The site on this Bradyrhizobium DUF3892 domain-containing protein asks a binder to cover a hydrophobic helix face and a nearby aromatic patch while accommodating charges of both signs around them.

Target sequence: MAQTGNRGTYQNRPVRPPRPVSKLVRQLAEMGDTRMPKRVRIRCINKTDRRNAHERIKNVGGVNSDGTRWKLSVKKTIRDIESREWEYYVEESGVTVEVIVATDGRHKYIKTTVDGIQPDNLVALPECP

Starting 63-residue minibinder: MSEELFDEIMRKGRELNRKYSSKGQARKAFSAYLTSIQDGLSDADLDRIVLEFLRRIMEDPNW

Computed backbone of the complex, before any changes:
């Protein structure tokens, strides 16, 4: 009983060759593996009542160029940084400081490059809405 | 193109971006999708779609 795959699905693909697509559509496929991570400014955080460095920050967030807001858990932020497809930074008075993944030997967390063990420069940011 | 169609296409783009762990794979999949529907779209429509898709995947951490 071999009825599987003999229906009209074969006739529906491919219908016809497409016209040449726009340059941007072609370039979308050809961009490939970019070496340049996307840089995003963190403008706010949500903090916890915990004092351990790895527990103090719950979320980070900011504002997109179209004015919409974004917010991520600290866990997702760590994954973004470690994938090397995203970079996060803070900015104060025109000075840019990078956000990095740190460890206390057991737990990963985020801090700025100028922080000590505690992520104090991140915690100083306003609360995200 | 209608804004309803634009929104539908962007929902597909987000779906593809979330389906693949590699952004390269997502971009290739979206390019193939756009090629499959291009008969109903002008080059200007396609350019608008590509630029917004790129902006979203490059700028919006929630996408």
């Amino acid at each position: 009983m071999a009825q599987t795959g003999n229906r009209g699905t074969y006739q529906n693909r491919p219908v016809r060759p497409p016209r040449p697509v726009s340059k941007l559509v072609r370039q979308l496929a050809e961009m490939g593996d970019t070496r340049m991570p996307k840089r995003v400014r963190i403008r706010c955080i949500n903090k916890t009542d915990r004092r351990n460095a790895h527990e103090r920050i719950k979320n980070v967030g900011g504002v997109n160029s179209d004015g919409t807001r974004w917010k991520l858990s600290v866990k997702k932020t760590i994954r973004d940084i470690e994938s090397r497809e995203w970079e996060y930074y803070v900015e104060e008075s025109g000075v840019t400081v990078e956000v990095i993944v740190a460890t206390d030997g057991r737990h990963k967390y985020i801090k700025t490059t100028v922080d000590g063990i505690q992520p104090d420069n991140l915690v100083a940011l306003p609360e995200c809405p | 193109m209608s804004e309803e169609l634009f929104d539908e296409i962007m929902r597909k783009g987000r779906e593809l971006n979330r389906k693949y762990s590699s952004k390269g794979q997502a971009r290739k999949a979206f390019s193939a999708y756009l090629t499959s529907i291009q008969d109903g779209l002008s080059d200007a429509d396609l350019d608008r779609i590509v630029l917004e898709f790129l902006r979203r995947i490059m700028e919006d951490p929630n996408w």

In the starting model, the binder's second and third helices cover target Leu24, Val25, Leu28 and Met31, while its tail reaches target Trp70, Trp86 and Tyr88. All structures and binding effects here are computed, not measured. Each candidate mutates the current lead, initially this starting binder.

## Candidate 1

Lys23→Asp + Arg27→Gln + Phe53→Tyr impairs predicted binding and leaves no reliable pose. Binder Lys23 originally pairs with target Glu85, so an aspartate may turn attraction into repulsion, though the other mutations could contribute.

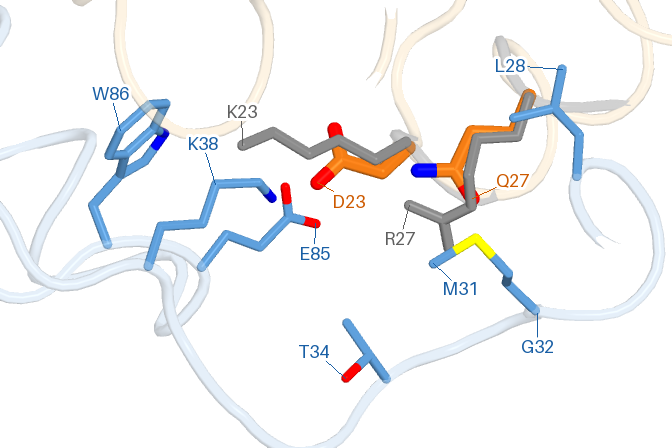
Arg27→Gln + Lys23→Asp overlaid on the earlier pose, with old side chains gray, new ones orange and target residues, including Leu28, Met31 and Glu85, blue. Here and below, any dashes link polar atoms that lie close in one sampled model; the description keeps to bonds found in a majority of the models.

## Candidate 2

Mutant Gln38→Val + Val50→Phe shows diminished predicted binding and uncertain placement. Valine cannot make glutamine's side-chain hydrogen bond to the target Arg19 backbone, and phenylalanine may crowd target Leu24, Val25 and Leu28.

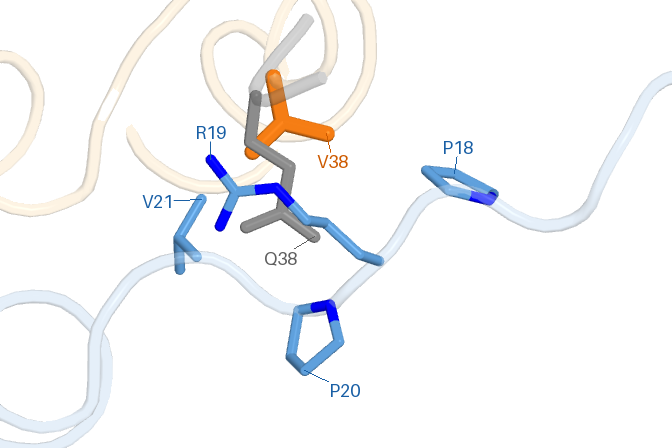
Gln38→Val beside target Arg19 and Val21.

## Candidate 3

The computed effect of Lys28→Glu + Glu59→Asp is reduced engagement, without a dependable pose. The first mutation reverses a charge beside target Ala29; the second may shorten the side chain too much to hydrogen-bond to target Ser65.

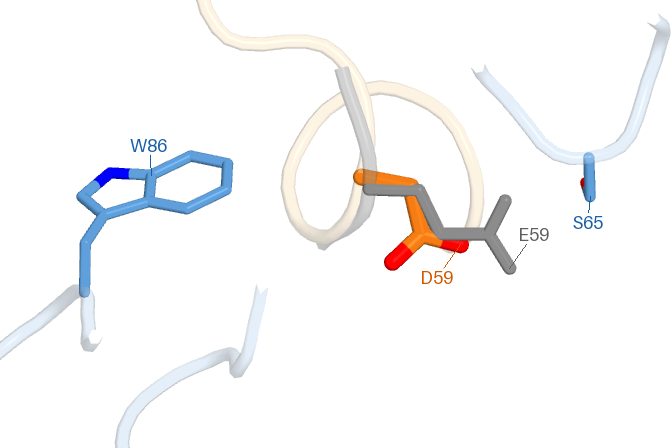
Glu59→Asp overlaid on the earlier pose near target Ser65 and Trp86.

## Candidate 4

With Leu34→Lys + Asp60→Lys, predicted binding weakens and the geometry is unresolved. Lysine plausibly suits neither original role: binder Leu34 covers hydrophobic target Val25, and binder Asp60 hydrogen-bonds to target Asn64.

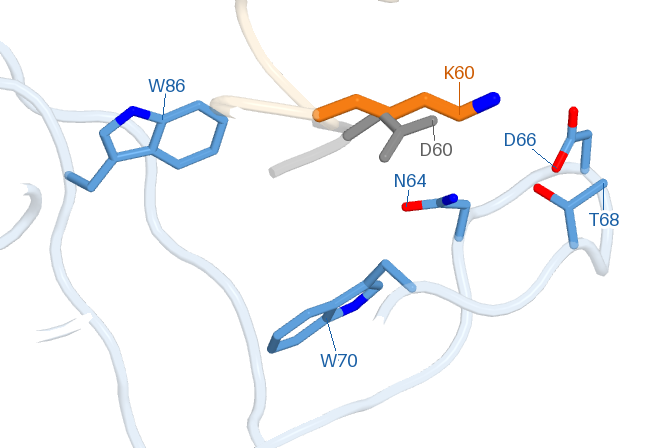
Asp60→Lys overlaid on the earlier pose near target Asn64 and Asp66.

## Candidate 5

Lys28→Leu + Gln38→Asp impairs modelled binding, and no clear pose emerges. Leucine removes a charge beside target Ala29, while aspartate may fail to reproduce glutamine's bond to the target Arg19 backbone.

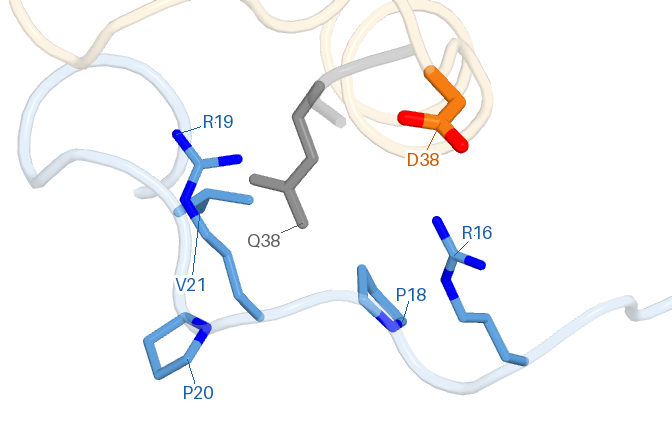
Gln38→Asp overlaid on the earlier pose near target Arg19 and Val21.

## Candidate 6

Mutant Ser31→Asp + Leu51→Phe has diminished predicted binding and cannot be placed reliably. Binder Ser31 hydrogen-bonds to the target Val25 backbone in nonpolar surroundings that probably disfavor a carboxylate. Phenylalanine may also fit target Leu24 less well.

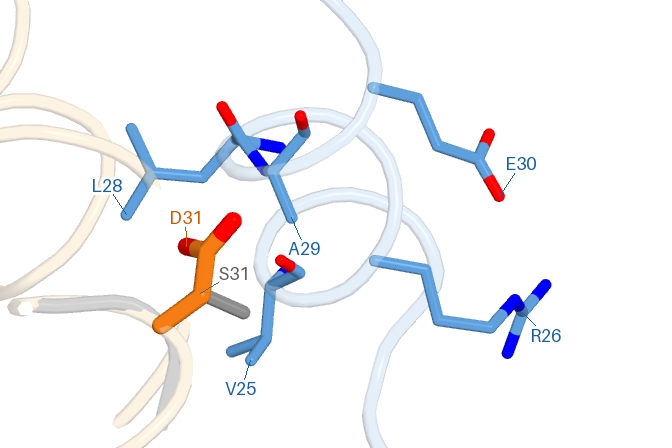
Ser31→Asp overlaid on the earlier pose near target Val25, Leu28 and Ala29.

## Candidate 7

The computed effect of Met58→Tyr + Asn62→Ala is greatly improved engagement, and this becomes the current lead. Methionine only grazes target Lys38 and Trp86, whereas tyrosine rests against target Arg35. Alanine keeps contact with target Trp70 but gives up a hydrogen bond to the target Lys71 backbone. Binder Pro61 gains a backbone bond to target Lys76 while leaving target Val40 and Leu72. The tail may settle more favorably, but neither mutation is tested alone.

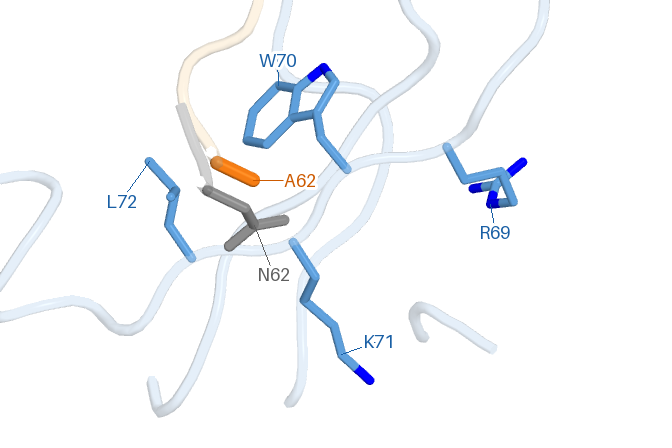
Asn62→Ala beside target Trp70, Lys71 and Leu72.

## Candidate 8

With Arg27→Met + Ile57→Leu + Asp60→Asn, predicted binding improves, and all three carry forward. Methionine lies against target Leu28, Met31 and Gly32, while binder Lys28 takes over arginine's salt bridge to target Asp33. This division of nonpolar and charged roles may explain the gain. Binder position 57 still only brushes target Trp86, and binder Asn60 touches target Asn64 without the former hydrogen bond.

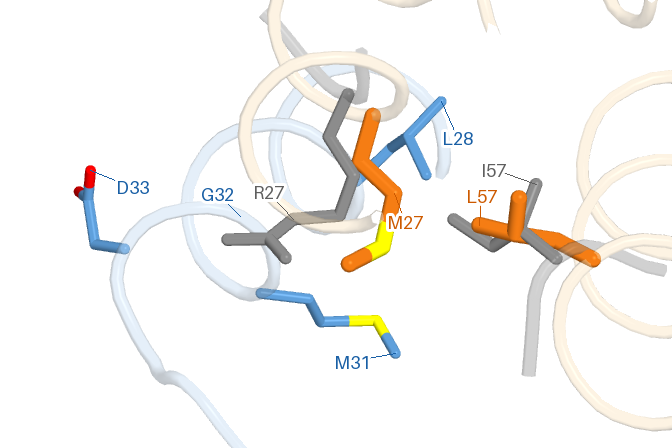
Arg27→Met + Ile57→Leu with target Leu28, Met31, Gly32 and Asp33.

## Candidate 9

Met27→Lys + Ala62→Asn severely impairs predicted binding. Lysine still reaches target Leu28 and Met31 and bonds to the target Gly32 backbone, but its charge may be costly on this surface. Asparagine loses alanine's contact with target Leu72, and binder Lys23 loses its hydrogen bonds to target Glu85.

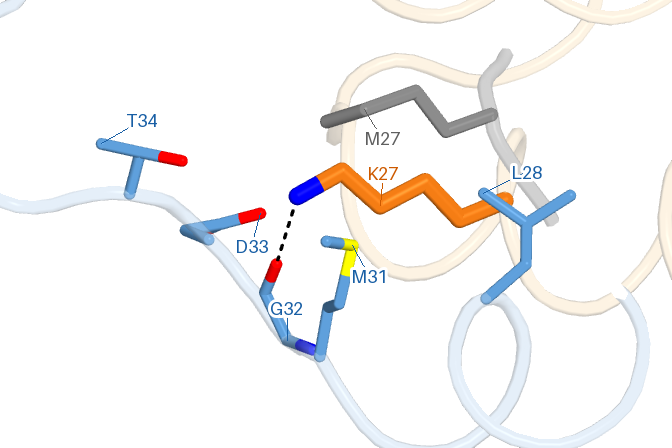
Met27→Lys beside target Leu28, Met31 and Gly32.

## Candidate 10

Mutant Arg56→Lys + Tyr58→Met shows enhanced predicted binding and becomes the current lead. Binder Arg56, initially paired with target Asp66, has no persistent partner by now, nor does its replacement. Methionine keeps tyrosine's contact with target Lys38 but not with target Met31. These contacts do not explain the gain, although the tyrosine is evidently dispensable.

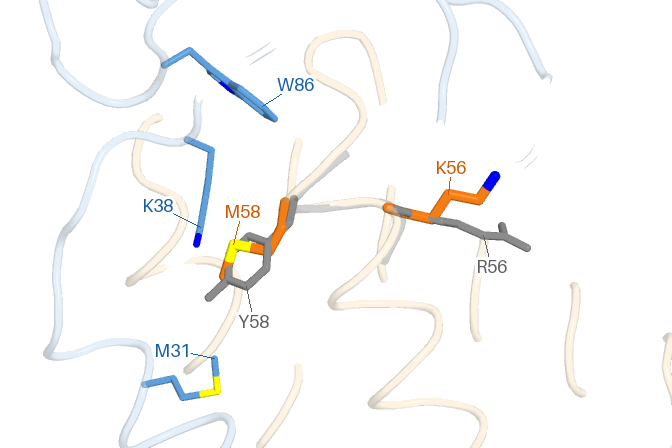
Tyr58→Met + Arg56→Lys with target Met31, Lys38 and Trp86.

## Candidate 11

For Met27→His + Arg55→Asn + Leu57→Val, modelled engagement is reduced relative to the current lead. Histidine adds hydrogen bonds to the backbone of target Leu28 and Gly32, and valine's backbone bonds to target Lys38. These apparently fail to offset losing binder Arg55's salt bridge to target Asp66 and binder Lys23's hydrogen bonds to target Glu85.

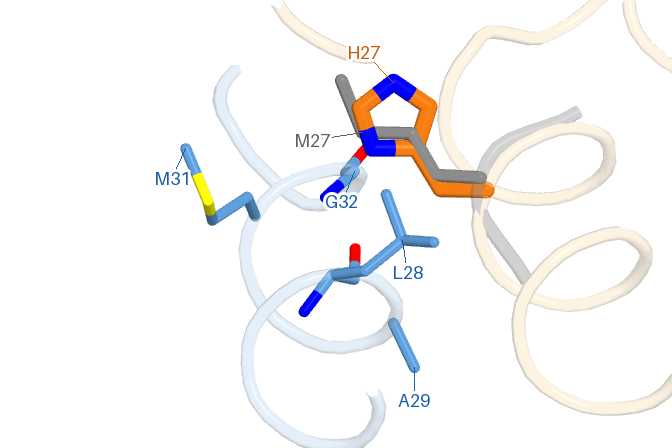
Met27→His beside target Leu28, Met31 and Gly32.

## Candidate 12

With Leu46→Phe + Arg55→Glu, predicted binding weakens sharply. Glutamate puts a negative charge beside target Asp66, where arginine forms a salt bridge, so repulsion is a likely cause. Phenylalanine retains leucine's contact with target Val25 but loses target Ser22.

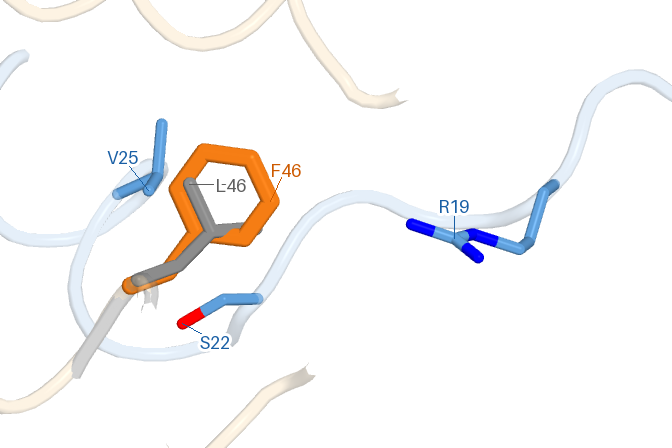
Leu46→Phe beside target Arg19, Ser22 and Val25.

## Candidate 13

Ser31→Thr + Thr35→Ile impairs predicted binding. Threonine shifts serine's hydrogen bond from the backbone of target Val25 to that of target Ala29. Isoleucine meets target Val21 more fully, but binder Leu34 loses target Val25, suggesting that the added bulk disturbs how the helix sits.

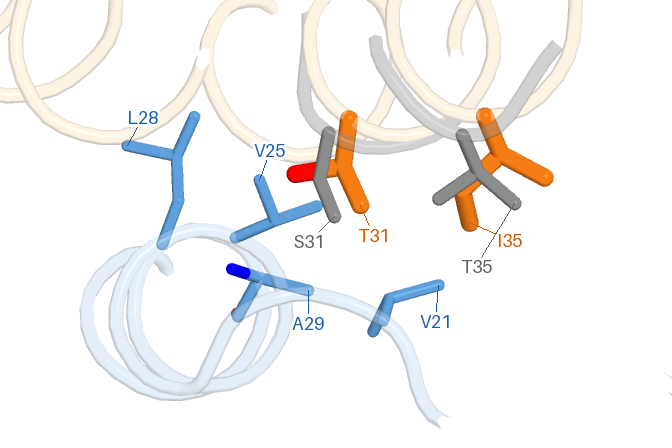
Ser31→Thr + Thr35→Ile with target Val21, Val25, Leu28 and Ala29.

## Candidate 14

Mutant Phe30→Tyr + Asp43→Glu + Glu59→Lys has greatly diminished predicted binding and no trustworthy pose. The original residues contact target Leu28, Arg19 and Ser65, respectively. A hydroxyl near a hydrophobic surface, a longer salt-bridging side chain or a positive charge near target Lys38 could each be responsible.

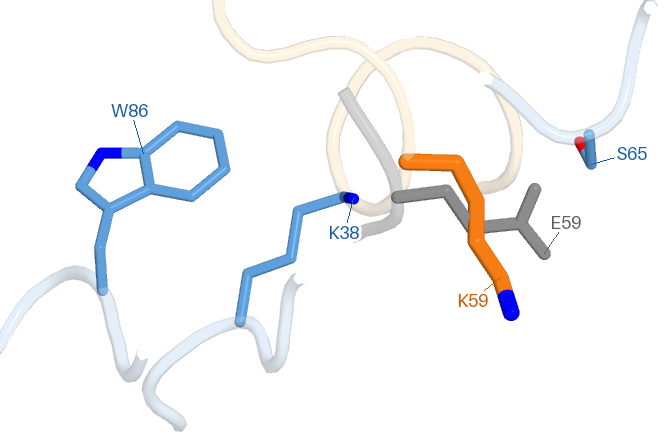
Glu59→Lys with target Lys38, Ser65 and Trp86.

## Candidate 15

The computed effect of Ser21→Asp + Ala62→Asp is greatly reduced engagement. Binder Asp62 adds contact with target Trp70 and a bond to the target Lys71 backbone. However, binder Asp21 loses serine's faint contact with target Glu85, and binder Lys23 loses its salt bridge there, perhaps because the new acid repels the glutamate.

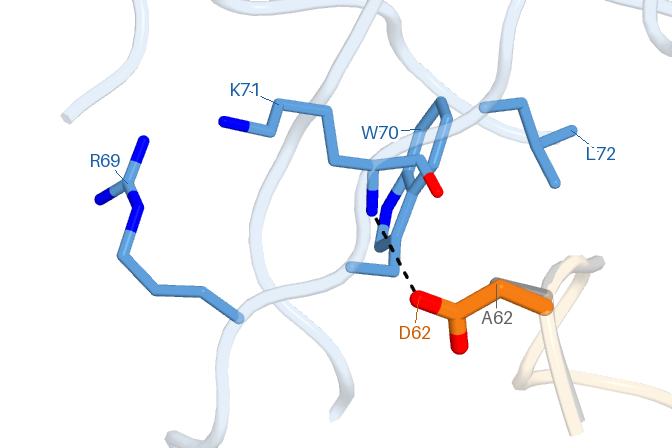
Ala62→Asp beside target Trp70, Lys71 and Leu72.

## Candidate 16

With Met27→Lys + Glu59→Asn + Asn60→Asp, predicted binding weakens greatly. Binder position 59 switches its hydrogen bond from target Ser65 to target Lys38, and aspartate regains one to target Asn64. Lysine again bonds to the target Gly32 backbone, while binder Lys28 loses its salt bridge to target Asp33. Both candidates carrying Met27→Lys fare badly, which implicates it without isolating it.

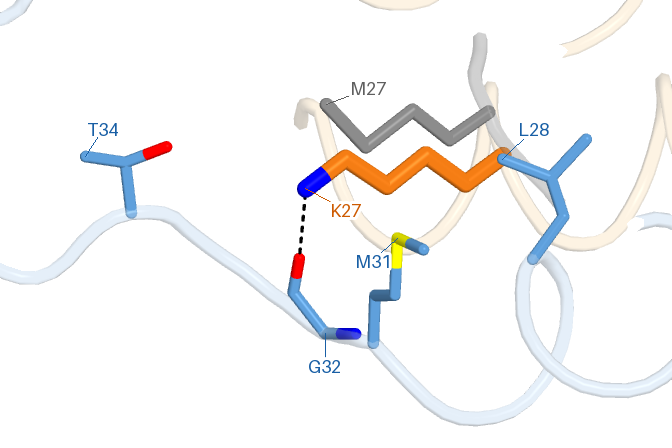
Met27→Lys beside target Leu28, Met31, Gly32 and Thr34.

## What the predictions favor

Candidate 10 is the best design, with predicted binding far above the start. It carries Arg27→Met + Arg56→Lys + Ile57→Leu + Asp60→Asn + Asn62→Ala.

Final sequence: MSEELFDEIMRKGRELNRKYSSKGQAMKAFSAYLTSIQDGLSDADLDRIVLEFLRKLMENPAW

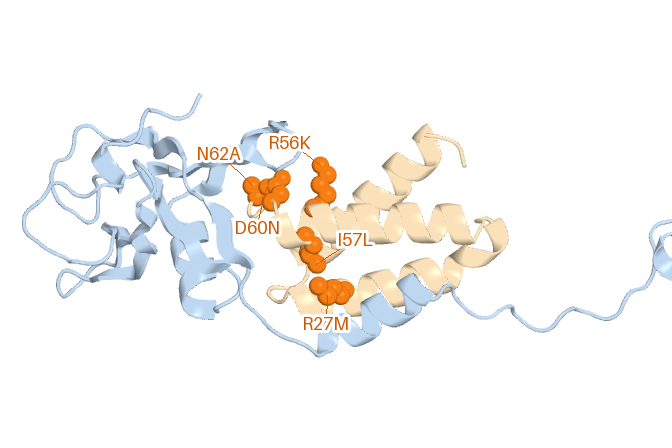
The final complex, with the target pale blue, the binder pale orange and side chains that differ from the start as orange spheres.

The predictions favor a hydrophobic center, with binder Phe30, Leu34, Leu46, Val50, Leu51, Phe53 and Leu54 covering target Leu24, Val25 and Leu28. Beside it, they favor methionine at binder position 27 and a small serine at 31. In the tail, binder Pro61 occupies the aromatic patch, flanked by neutral Asn60 and small Ala62.

Around the rim, binder Lys23, Lys28 and Arg55 complement target Glu85, Asp33 and Asp66, respectively. Binder Gln38 and Asp43 hold target Arg19, and binder Glu59 bonds to target Ser65.

Because every candidate combines mutations, these preferences remain inferences. The predictions argue against acids near the target's acids, lysine at binder positions 27, 34 or 59, extra bulk in the center, and new hydrogen bonds gained at the expense of the rim's salt bridges.